Mutating an antibody Fv against a DUF4440 domain-containing protein

The binder covers a patch of beta strands and an adjoining loop on a DUF4440 domain-containing protein from Chloroflexota. The strands expose small polar side chains, a leucine, an isoleucine and an arginine, and the loop carries acidic residues.

Target sequence: MDWVRFMNAGDVERLGSLFMPAAVWIPKDEPALEGWGAISGWFQRVFGSYQYQLSVSDPVVRFAGDWAVESARVLTIVAPLDGTESSTHNGAYTIIWRRRDDELWAIDRYIDDSG

Starting Fv: VH: QVQLQQSGPGLVKPSGTLSLTCAVSGASIDNDYLWSWVRQSPGRGLEWIGGIYYDFPAFYSPSLKSRVTMSVDQPKNQFSLHLTSVTAADTAVYYCARGGISSSYWGQGTLVTVSS VL: DIQLTQSPSSLSVSVGDRVTITCRASQAINLFFAWYQQKPGKAPKLLLYAASKLASGVPSRFSGSGSGTDFTLTISSLQPEDFATYYCQHTGFINFFGGGTKVEIK

Here is the predicted structure of the unmutated complex.
């Protein structure tokens, strides 16, 4: 829920609060981004050129100790800031969550799927 | 080209259910577009009712969410609107539309009167 | 919920006039914004999308500006075929229309 709200706001700083420092993001059709440094660089680049709107459906969360797996469907509108025609994508994601020392959950892996 | 053809009764009794269907030709409803219903009361403005993205759960106007259901019939390439517990305030011209950011296709419009 | 407040609700104008219609959103919506034109007895017609981009076949006398919460539709020199009602729209997953602005002959 929070990560969707922060994506929709283009809020890189708040997104950073949800990622483990060594998190890996595996985007659809792009090389994996290893660590928050690479992930935040991607967010800075795309939010400089695009506005995103995400809607998540059918979330399933399964817990195993300090780990959790979340899978869901996601509908994404990507609107270029230059005003060219936006696109809408129907897809899915898997998030592997880890519980931190402060009892808050953070993203260890983010895996995009084409749906 | 893409064409939207509406069907359904133009007269509904109070407390009944308004039911309309939009048949799509020239494009598959199983695509990357939001298929919507919009209404316009006599002499009033446009009101978006809801939209459905093929196999994604429908989006509904917050003011109508408790009474509205939309569905897709993929084999017939159609989508439908059901609005329950209707009153005279639901009397309006109803349009189906393909919601896109750069393009707009609309059905012919159906006047639905709630008789009372 | 996002609310769109259009101003004015109606205009009485002459051919050749410059027309300005405004729309204010209750929250920032940026590029998820469109303008529609509707003539009596007809379905609405898309004029502008992404706040400022002209839809296909729309004359260049129509222009749009704005970002965030404040948006403007301008008709630089009104033509006889431009007498109509104009609606702003938020084009997110849940859509909202403004209340409309009727542009009528003086």
């Amino acid at each position: 829920m929070d990560w969707v709200r922060f994506m929709n706001a283009g809020d890189v700083e708040r997104l950073g609060s949800l990622f483990m420092p060594a998190a890996v993001w595996i985007p659809k059709d792009e090389p994996a981004l290893e660590g928050w440094g690479a992930i935040s660089g991607w967010f800075q680049r795309v939010f400089g050129s695009y506005q995103y709107q995400l809607s998540v459906s059918d979330p399933v969360v399964r817990f195993a100790g300090d780990w959790a797996v979340e899978s869901a469907r996601v509908l994404t509108i990507v609107a270029p800031l230059d005003g060219t025609e936006s696109s809408t994508h129907n897809g899915a994601y898997t998030i592997i969550w880890r519980r931190r020392d402060d009892e808050l959950w953070a993203i260890d892996r983010y895996i995009d799927d084409s749906g | 080209q893409v064409q939207l053809q509406q069907s359904g009764p133009g007269l509904v009794k109070p407390s009944g259910t308004l039911s309309l269907t939009c048949a799509v030709s020239g494009a598959s409803i199983d695509n990357d577009y939001l298929w919507s219903w919009v209404r316009q009361s006599p002499g009033r403005g446009l009101e978006w009712i809801g939209g459905i993205y093929y196999d994604f759960p429908a989006f509904y106007s917050p003011s109508l969410k408790s009474r509205v259901t939309m569905s897709v019939d993929q084999p017939k390439n159609q989508f439908s609107l059901h609005l329950t517990s209707v009153t005279a305030a639901d009397t309006a011209v109803y349009y189906c539309a393909r919601g896109g950011i750069s393009s707009s296709y609309w059905g012919q419009g159906t006047l639905v009167t709630v008789s009372s | 919920d996002i609310q769109l407040t259009q101003s004015p609700s109606s205009l009485s104008v002459s051919v050749g006039d410059r027309v300005t219609i405004t729309c204010r959103a209750s929250q920032a919506i940026n590029l998820f914004f469109a303008w529609y034109q509707q003539k009596p007895g007809k379905a609405p017609k898309l004029l502008l999308y992404a706040a400022s981009k002209l839809a296909s076949g729309v004359p260049s006398r129509f222009s749009g500006s704005g970002s965030g919460t404040d948006f403007t539709l301008t008709i630089s020199s009104l033509q006889p075929e431009d007498f109509a009602t104009y609606y702003c729209q938020h084009t997110g997953f849940i859509n909202f229309f403004g209340g409309g602005t009727k542009v009528e002959i003086k």

All structures and binding outcomes here come from computation, and none has been measured. Numbering is sequential along each chain. Binder residues are marked VH or VL, and the residues they contact belong to the target. Each mutant is compared with the parent sequence, the best design so far.

The first mutant is VH F59→P + VL F93→A. VH F59 rests on S55 and L75, and VL F93 spans Q53, L54, S55, L75 and I77. Scoring the pair suggests much poorer predicted binding. No reliable pose emerges. Removing both rings probably uncovers the hydrophobic patch around L75, though neither mutation is isolated.

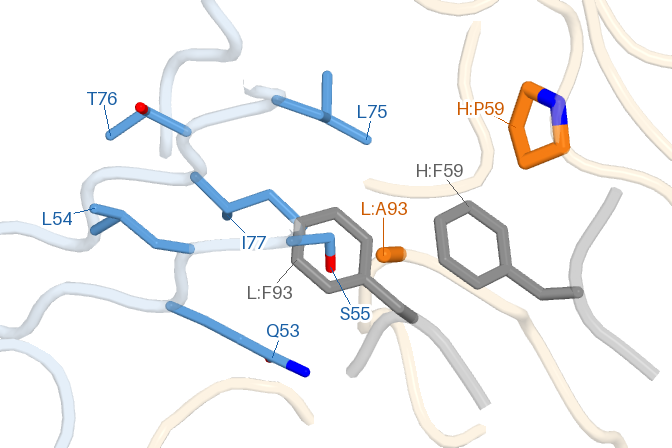
VH F59→P + VL F93→A near target S55, L75 and I77, with old side chains gray, new ones orange and target residues blue. Throughout, dashed lines are the polar contacts of just the one model drawn; the text goes by what most predictions agree on, which may be fewer bonds.

VL F32→H changes a CDR-L1 ring lying against Q51, Q53, I77 and A79. In the model it probably impairs binding, and the Fv cannot be placed with confidence. Histidine is smaller and more polar, which may suit I77 and A79 poorly.

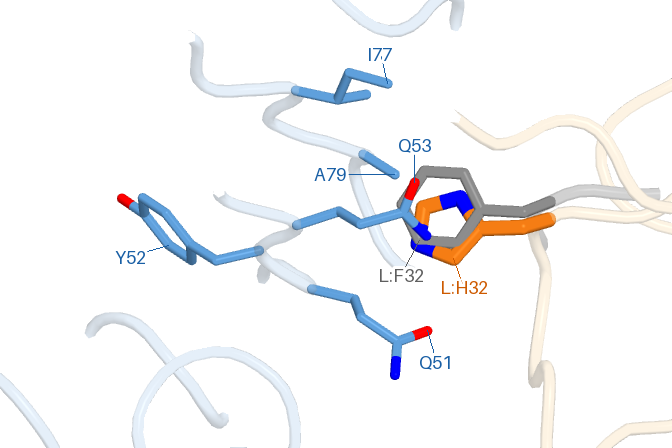
VL F32→H near target Q51, Q53, I77 and A79.

VH F56→R replaces the CDR-H2 ring that covers S55, S57, R73, V74 and L75. Carrying it, the modelled complex appears less stable than the parent's. The pose is uncertain, but a positive charge beside target R73 is a plausible cost.

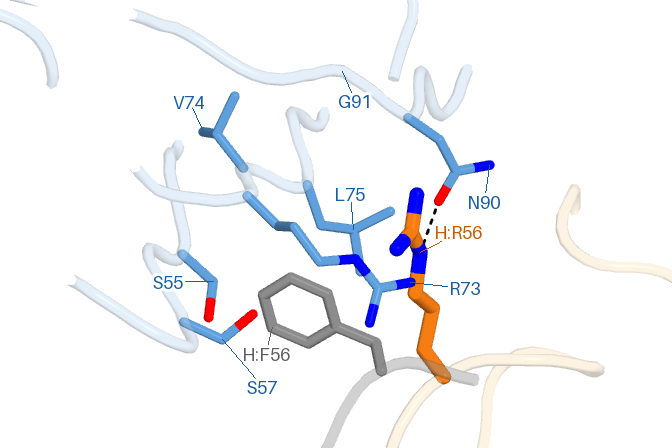
VH F56→R near target S57, R73 and L75.

VH F59→V + VH I101→G alters the ring on S55 and L75 and a CDR-H3 residue that grazes I77 and S86. Scoring suggests weaker predicted binding, with no dependable pose. Valine may fall short of the strands, or glycine may loosen the loop.

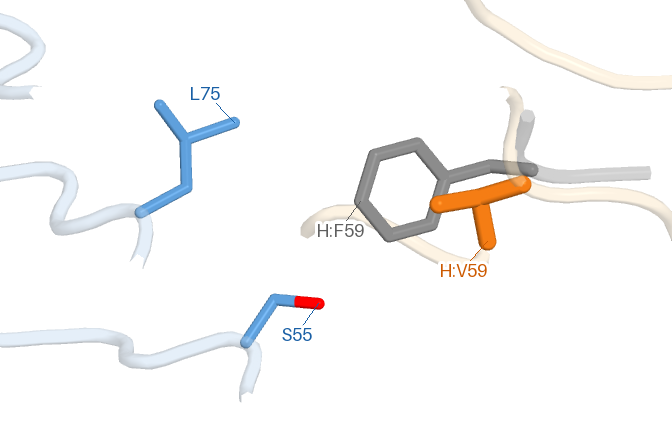
VH F59→V near target S55 and L75.

In VL N30→R + VL T91→S, the asparagine touches Q51 and the threonine has no lasting target contact. The pair probably improves binding in the model, and becomes the parent sequence. VL R30 still lies on Q51 and VL S91 makes no steady contact, so the contacts do not explain the gain.

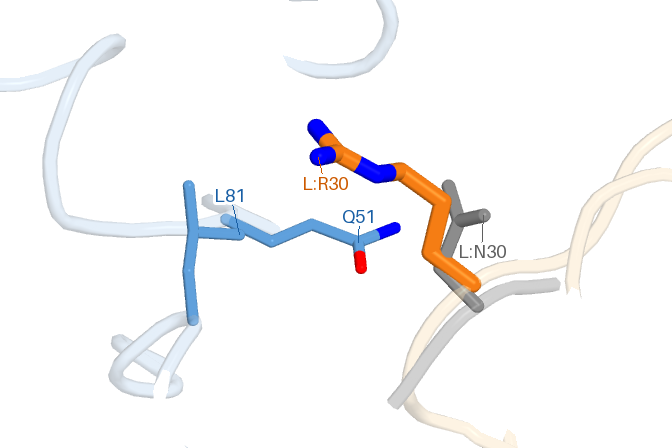
VL N30→R near target Q51 and L81.

VH F56→L returns to the ring between S55, R73 and L75. With it, the computed complex appears far less stable than the parent's, and no convincing pose is found. Greasiness alone seems insufficient here, and the flat aromatic face may be what fits.

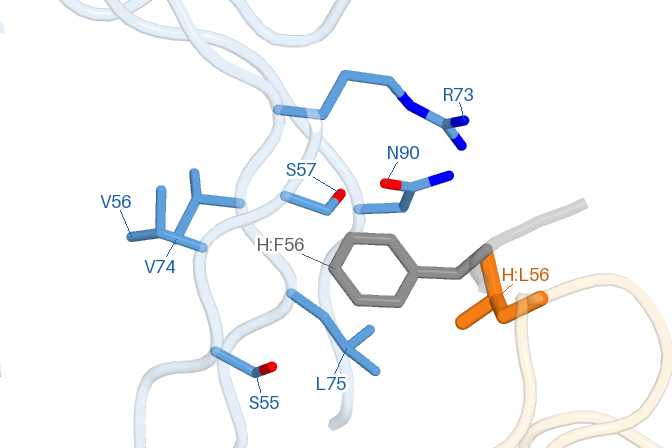
VH F56→L near target S55, R73 and L75.

VL F93→L changes the CDR-L3 ring that reaches from Q53 across to L75. Scoring points to poorer predicted binding. Leucine keeps Q53, S55 and I77 but loses L54 and L75, presumably because it covers less of the strands.

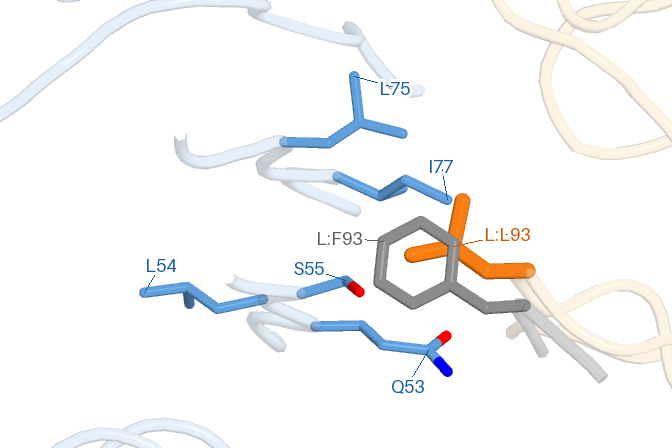
VL F93→L near target Q53, L54, L75 and I77.

For VH F59→L + VH I101→V, the old residues sit on S55 and L75 and on S86, respectively. Together the mutations are predicted to impair binding. VH V101 keeps S86, but VH L59 only brushes S55 and leaves L75. VH F56 also loses S55, and new contacts with Q51, Y52 and N90 elsewhere do not compensate. The missing ring is the likelier cause.

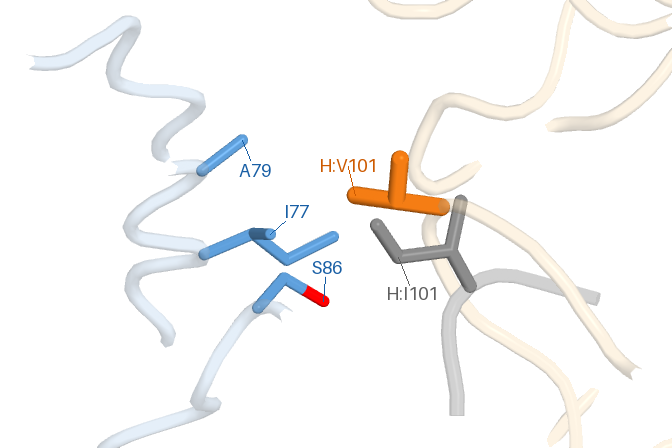
VH I101→V near target I77, A79 and S86.

VL L31→I concerns a residue that packs against A79 and L81 and hydrogen-bonds to Q51 through its backbone. The modelled complex appears more stable than the parent's, and the mutation is carried forward. Isoleucine keeps that bond and L81 while trading A79 for packing on Q51, and VH Y53 gains I77. Branching nearer the backbone may seat CDR-L1 more snugly.

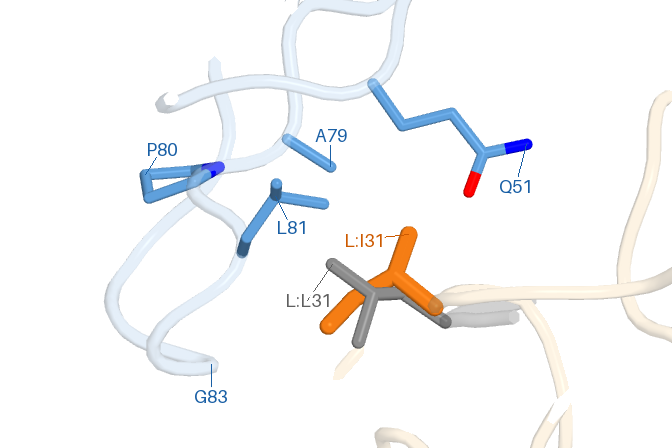
VL L31→I near target Q51, A79 and L81.

VH Y53→A + VH F56→M replaces the tyrosine on L75, I77 and T88 and the phenylalanine beside R73. Scoring suggests a large drop in predicted binding. The model settles on no pose, plausibly because CDR-H2 has lost both of these rings from around L75.

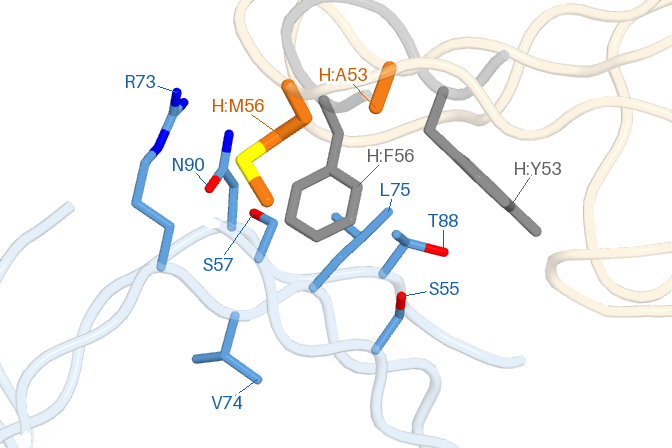
VH Y53→A + VH F56→M near target R73, L75 and T88.

VH F56→N + VL R30→V changes that same phenylalanine and an arginine now touching both Q51 and L81. Computed binding is probably impaired. VH N56 hydrogen-bonds to N90 but gives up the ring's packing, while VL V30 keeps only Q51. The new bond seems a poor exchange for the lost surface.

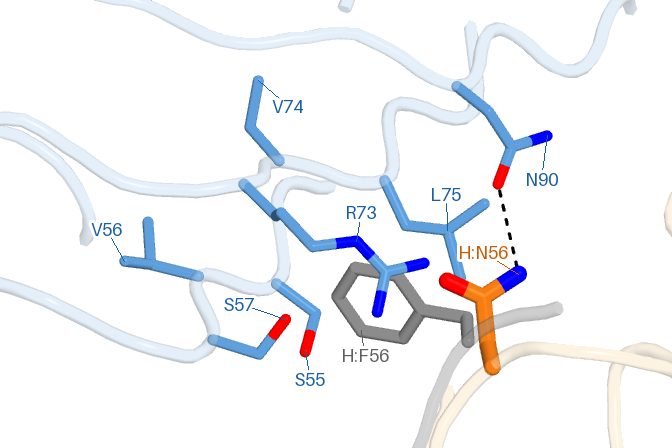
VH F56→N near target R73, L75 and N90.

VL I31→L + VL G92→A restores leucine where isoleucine touches Q51 and L81, and adds a methyl to a glycine that skims Q53. The predicted complex appears less stable than the parent's. VL A92 packs against Q53 and VH I101 against S86, but VL L31 shifts back to A79 and VH Y53 loses I77. This agrees with the earlier preference for isoleucine, although the alanine may contribute.

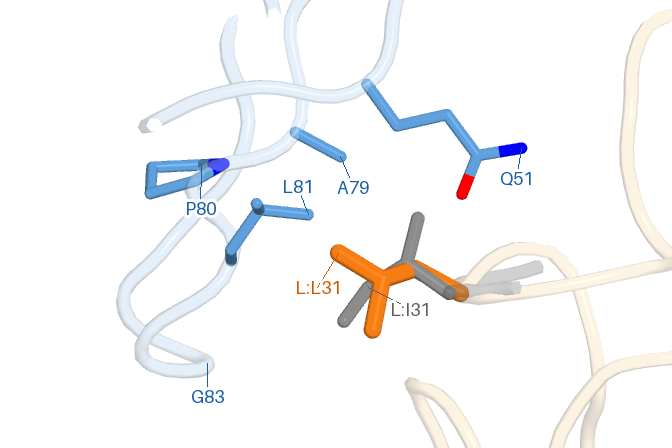
VL I31→L near target Q51, A79 and L81.

In VH D32→Y + VL F93→Q, the aspartate hardly reaches T88, whereas the phenylalanine lies broadly over Q53 to S55, L75 and I77. Scoring suggests essentially unchanged predicted binding, and the parent stays. VL Q93 retains only S55, while VH Y32 covers L75, T88 and N90 and hydrogen-bonds to N90. A ring gained on one side may offset a ring lost on the other.

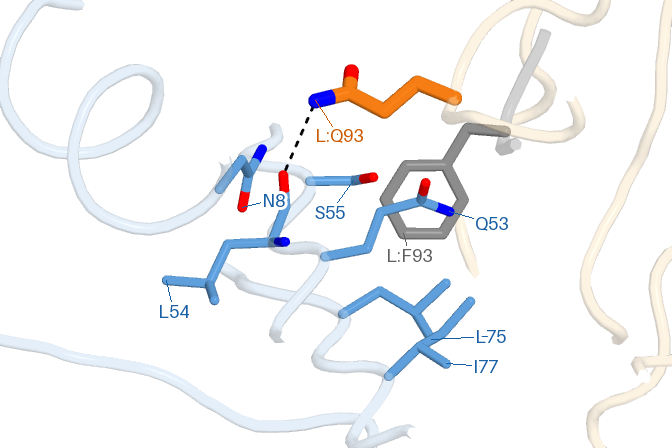
VL F93→Q near target Q53, S55, L75 and I77.

VH I101→V, on its own, shortens a side chain in light contact with A79 and S86. It probably makes no difference to modelled binding and is not kept. Valine picks up I77 as VH Y53 loses it, and VL K53 loses its hydrogen bond to the D82 backbone. This tolerance points to VH F59→L as the cost in the earlier pair.

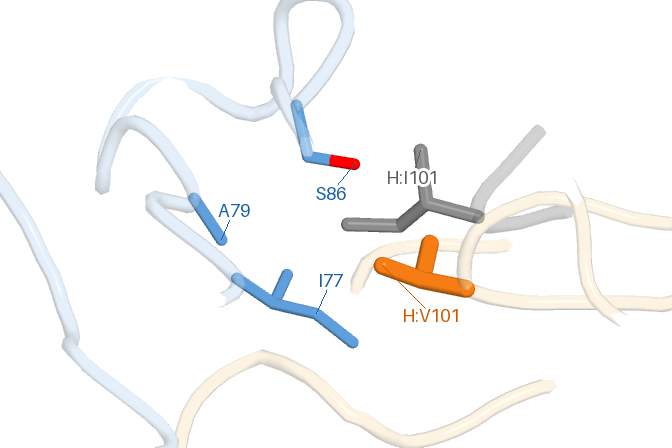
VH I101→V near target I77, A79 and S86.

VH L34→Q alters a CDR-H1 residue with no persistent target contact. Carrying it, the computed complex appears more stable, so this becomes the parent sequence. Glutamine makes no steady contact either. An effect on loop shape is possible, but the contacts give no explanation.

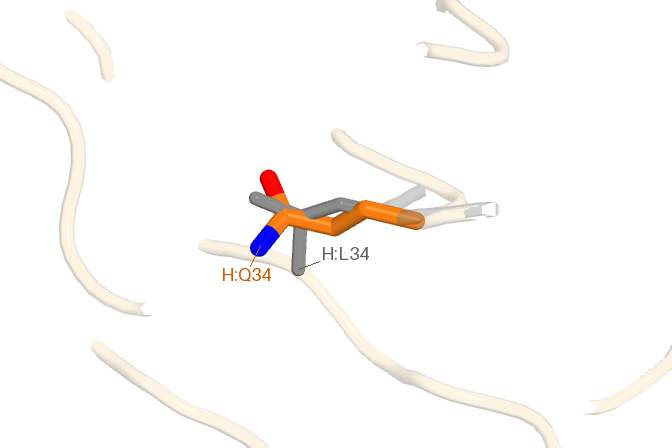
VH L34→Q, with no target residue close enough to draw.

VH Y53→R + VL K53→R changes the tyrosine on L75 and I77 and the lysine that touches G83 and bonds to the D82 backbone. Scoring suggests poorer predicted binding. Both arginines keep those contacts, with VH R53 adding a hydrogen bond to T88 and VL R53 packing against D82. Elsewhere VH gains contacts with N90 and E85, while VL R30 loses L81. The contacts do not readily explain the decline, though a charge may sit badly over L75 and I77.

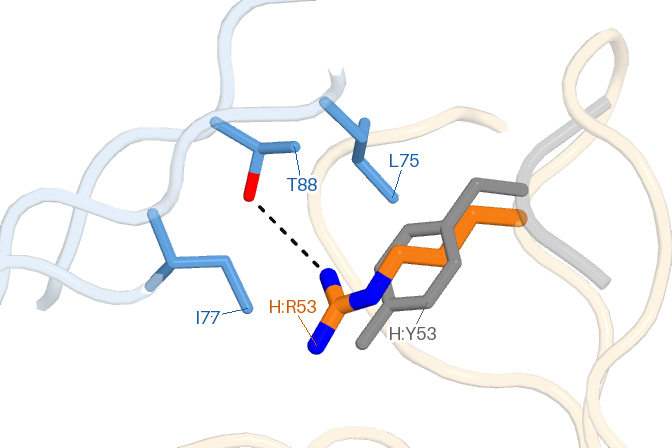
VH Y53→R near target L75, I77 and T88.

VH N31→S + VH D32→E changes an asparagine that touches and hydrogen-bonds to N90 and an aspartate at the fringe of T88. The pair is predicted to improve binding and is kept. VH S31 preserves the N90 contacts, and VH E32 forms hydrogen bonds with T88 involving the backbone of each. These may secure CDR-H1 along the strand, though neither mutation is tested alone.

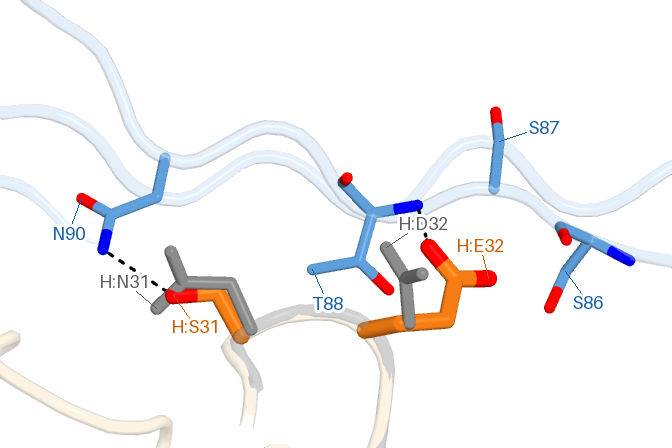
VH N31→S + VH D32→E near target T88 and N90.

This mutant is the best overall, carrying VH N31→S + D32→E + L34→Q and VL N30→R + L31→I + T91→S. Its predicted binding is far better than that of the starting Fv, with moderate confidence in the modelled interface.

Final Fv: VH: QVQLQQSGPGLVKPSGTLSLTCAVSGASIDSEYQWSWVRQSPGRGLEWIGGIYYDFPAFYSPSLKSRVTMSVDQPKNQFSLHLTSVTAADTAVYYCARGGISSSYWGQGTLVTVSS VL: DIQLTQSPSSLSVSVGDRVTITCRASQAIRIFFAWYQQKPGKAPKLLLYAASKLASGVPSRFSGSGSGTDFTLTISSLQPEDFATYYCQHSGFINFFGGGTKVEIK

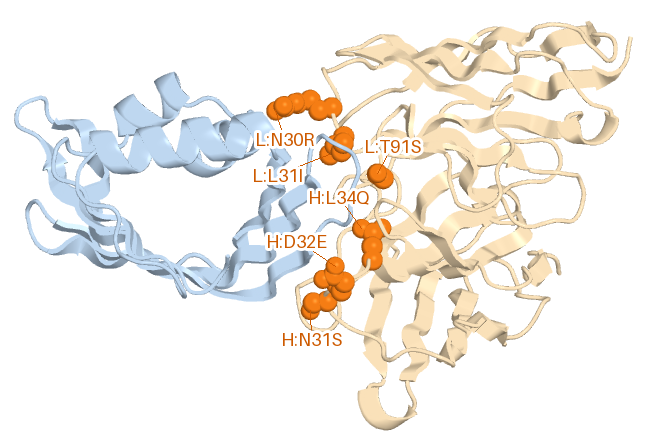
The whole final complex, with the target pale blue, the binder pale orange and side chains that differ from the start as orange spheres.

The predictions favor aromatic cover over the strands around target S55, L75 and I77. Phenylalanine is preferred at VH 56, VL 32 and VL 93, each supported by single mutations. Evidence for VH F59 and VH Y53 comes only from paired changes. Aliphatic or polar replacements for these rings are best avoided, as is a positive charge beside target R73, which forms a salt bridge with VH D55 in the model.

At the rim, the predictions favor isoleucine at VL 31 against Q51 and L81, and the hydrogen-bonding pair VH S31 and E32 along N90 and T88. VL R30 with S91, and VH Q34, are also favored, for reasons the contacts leave open. VH 101 accepts isoleucine or valine.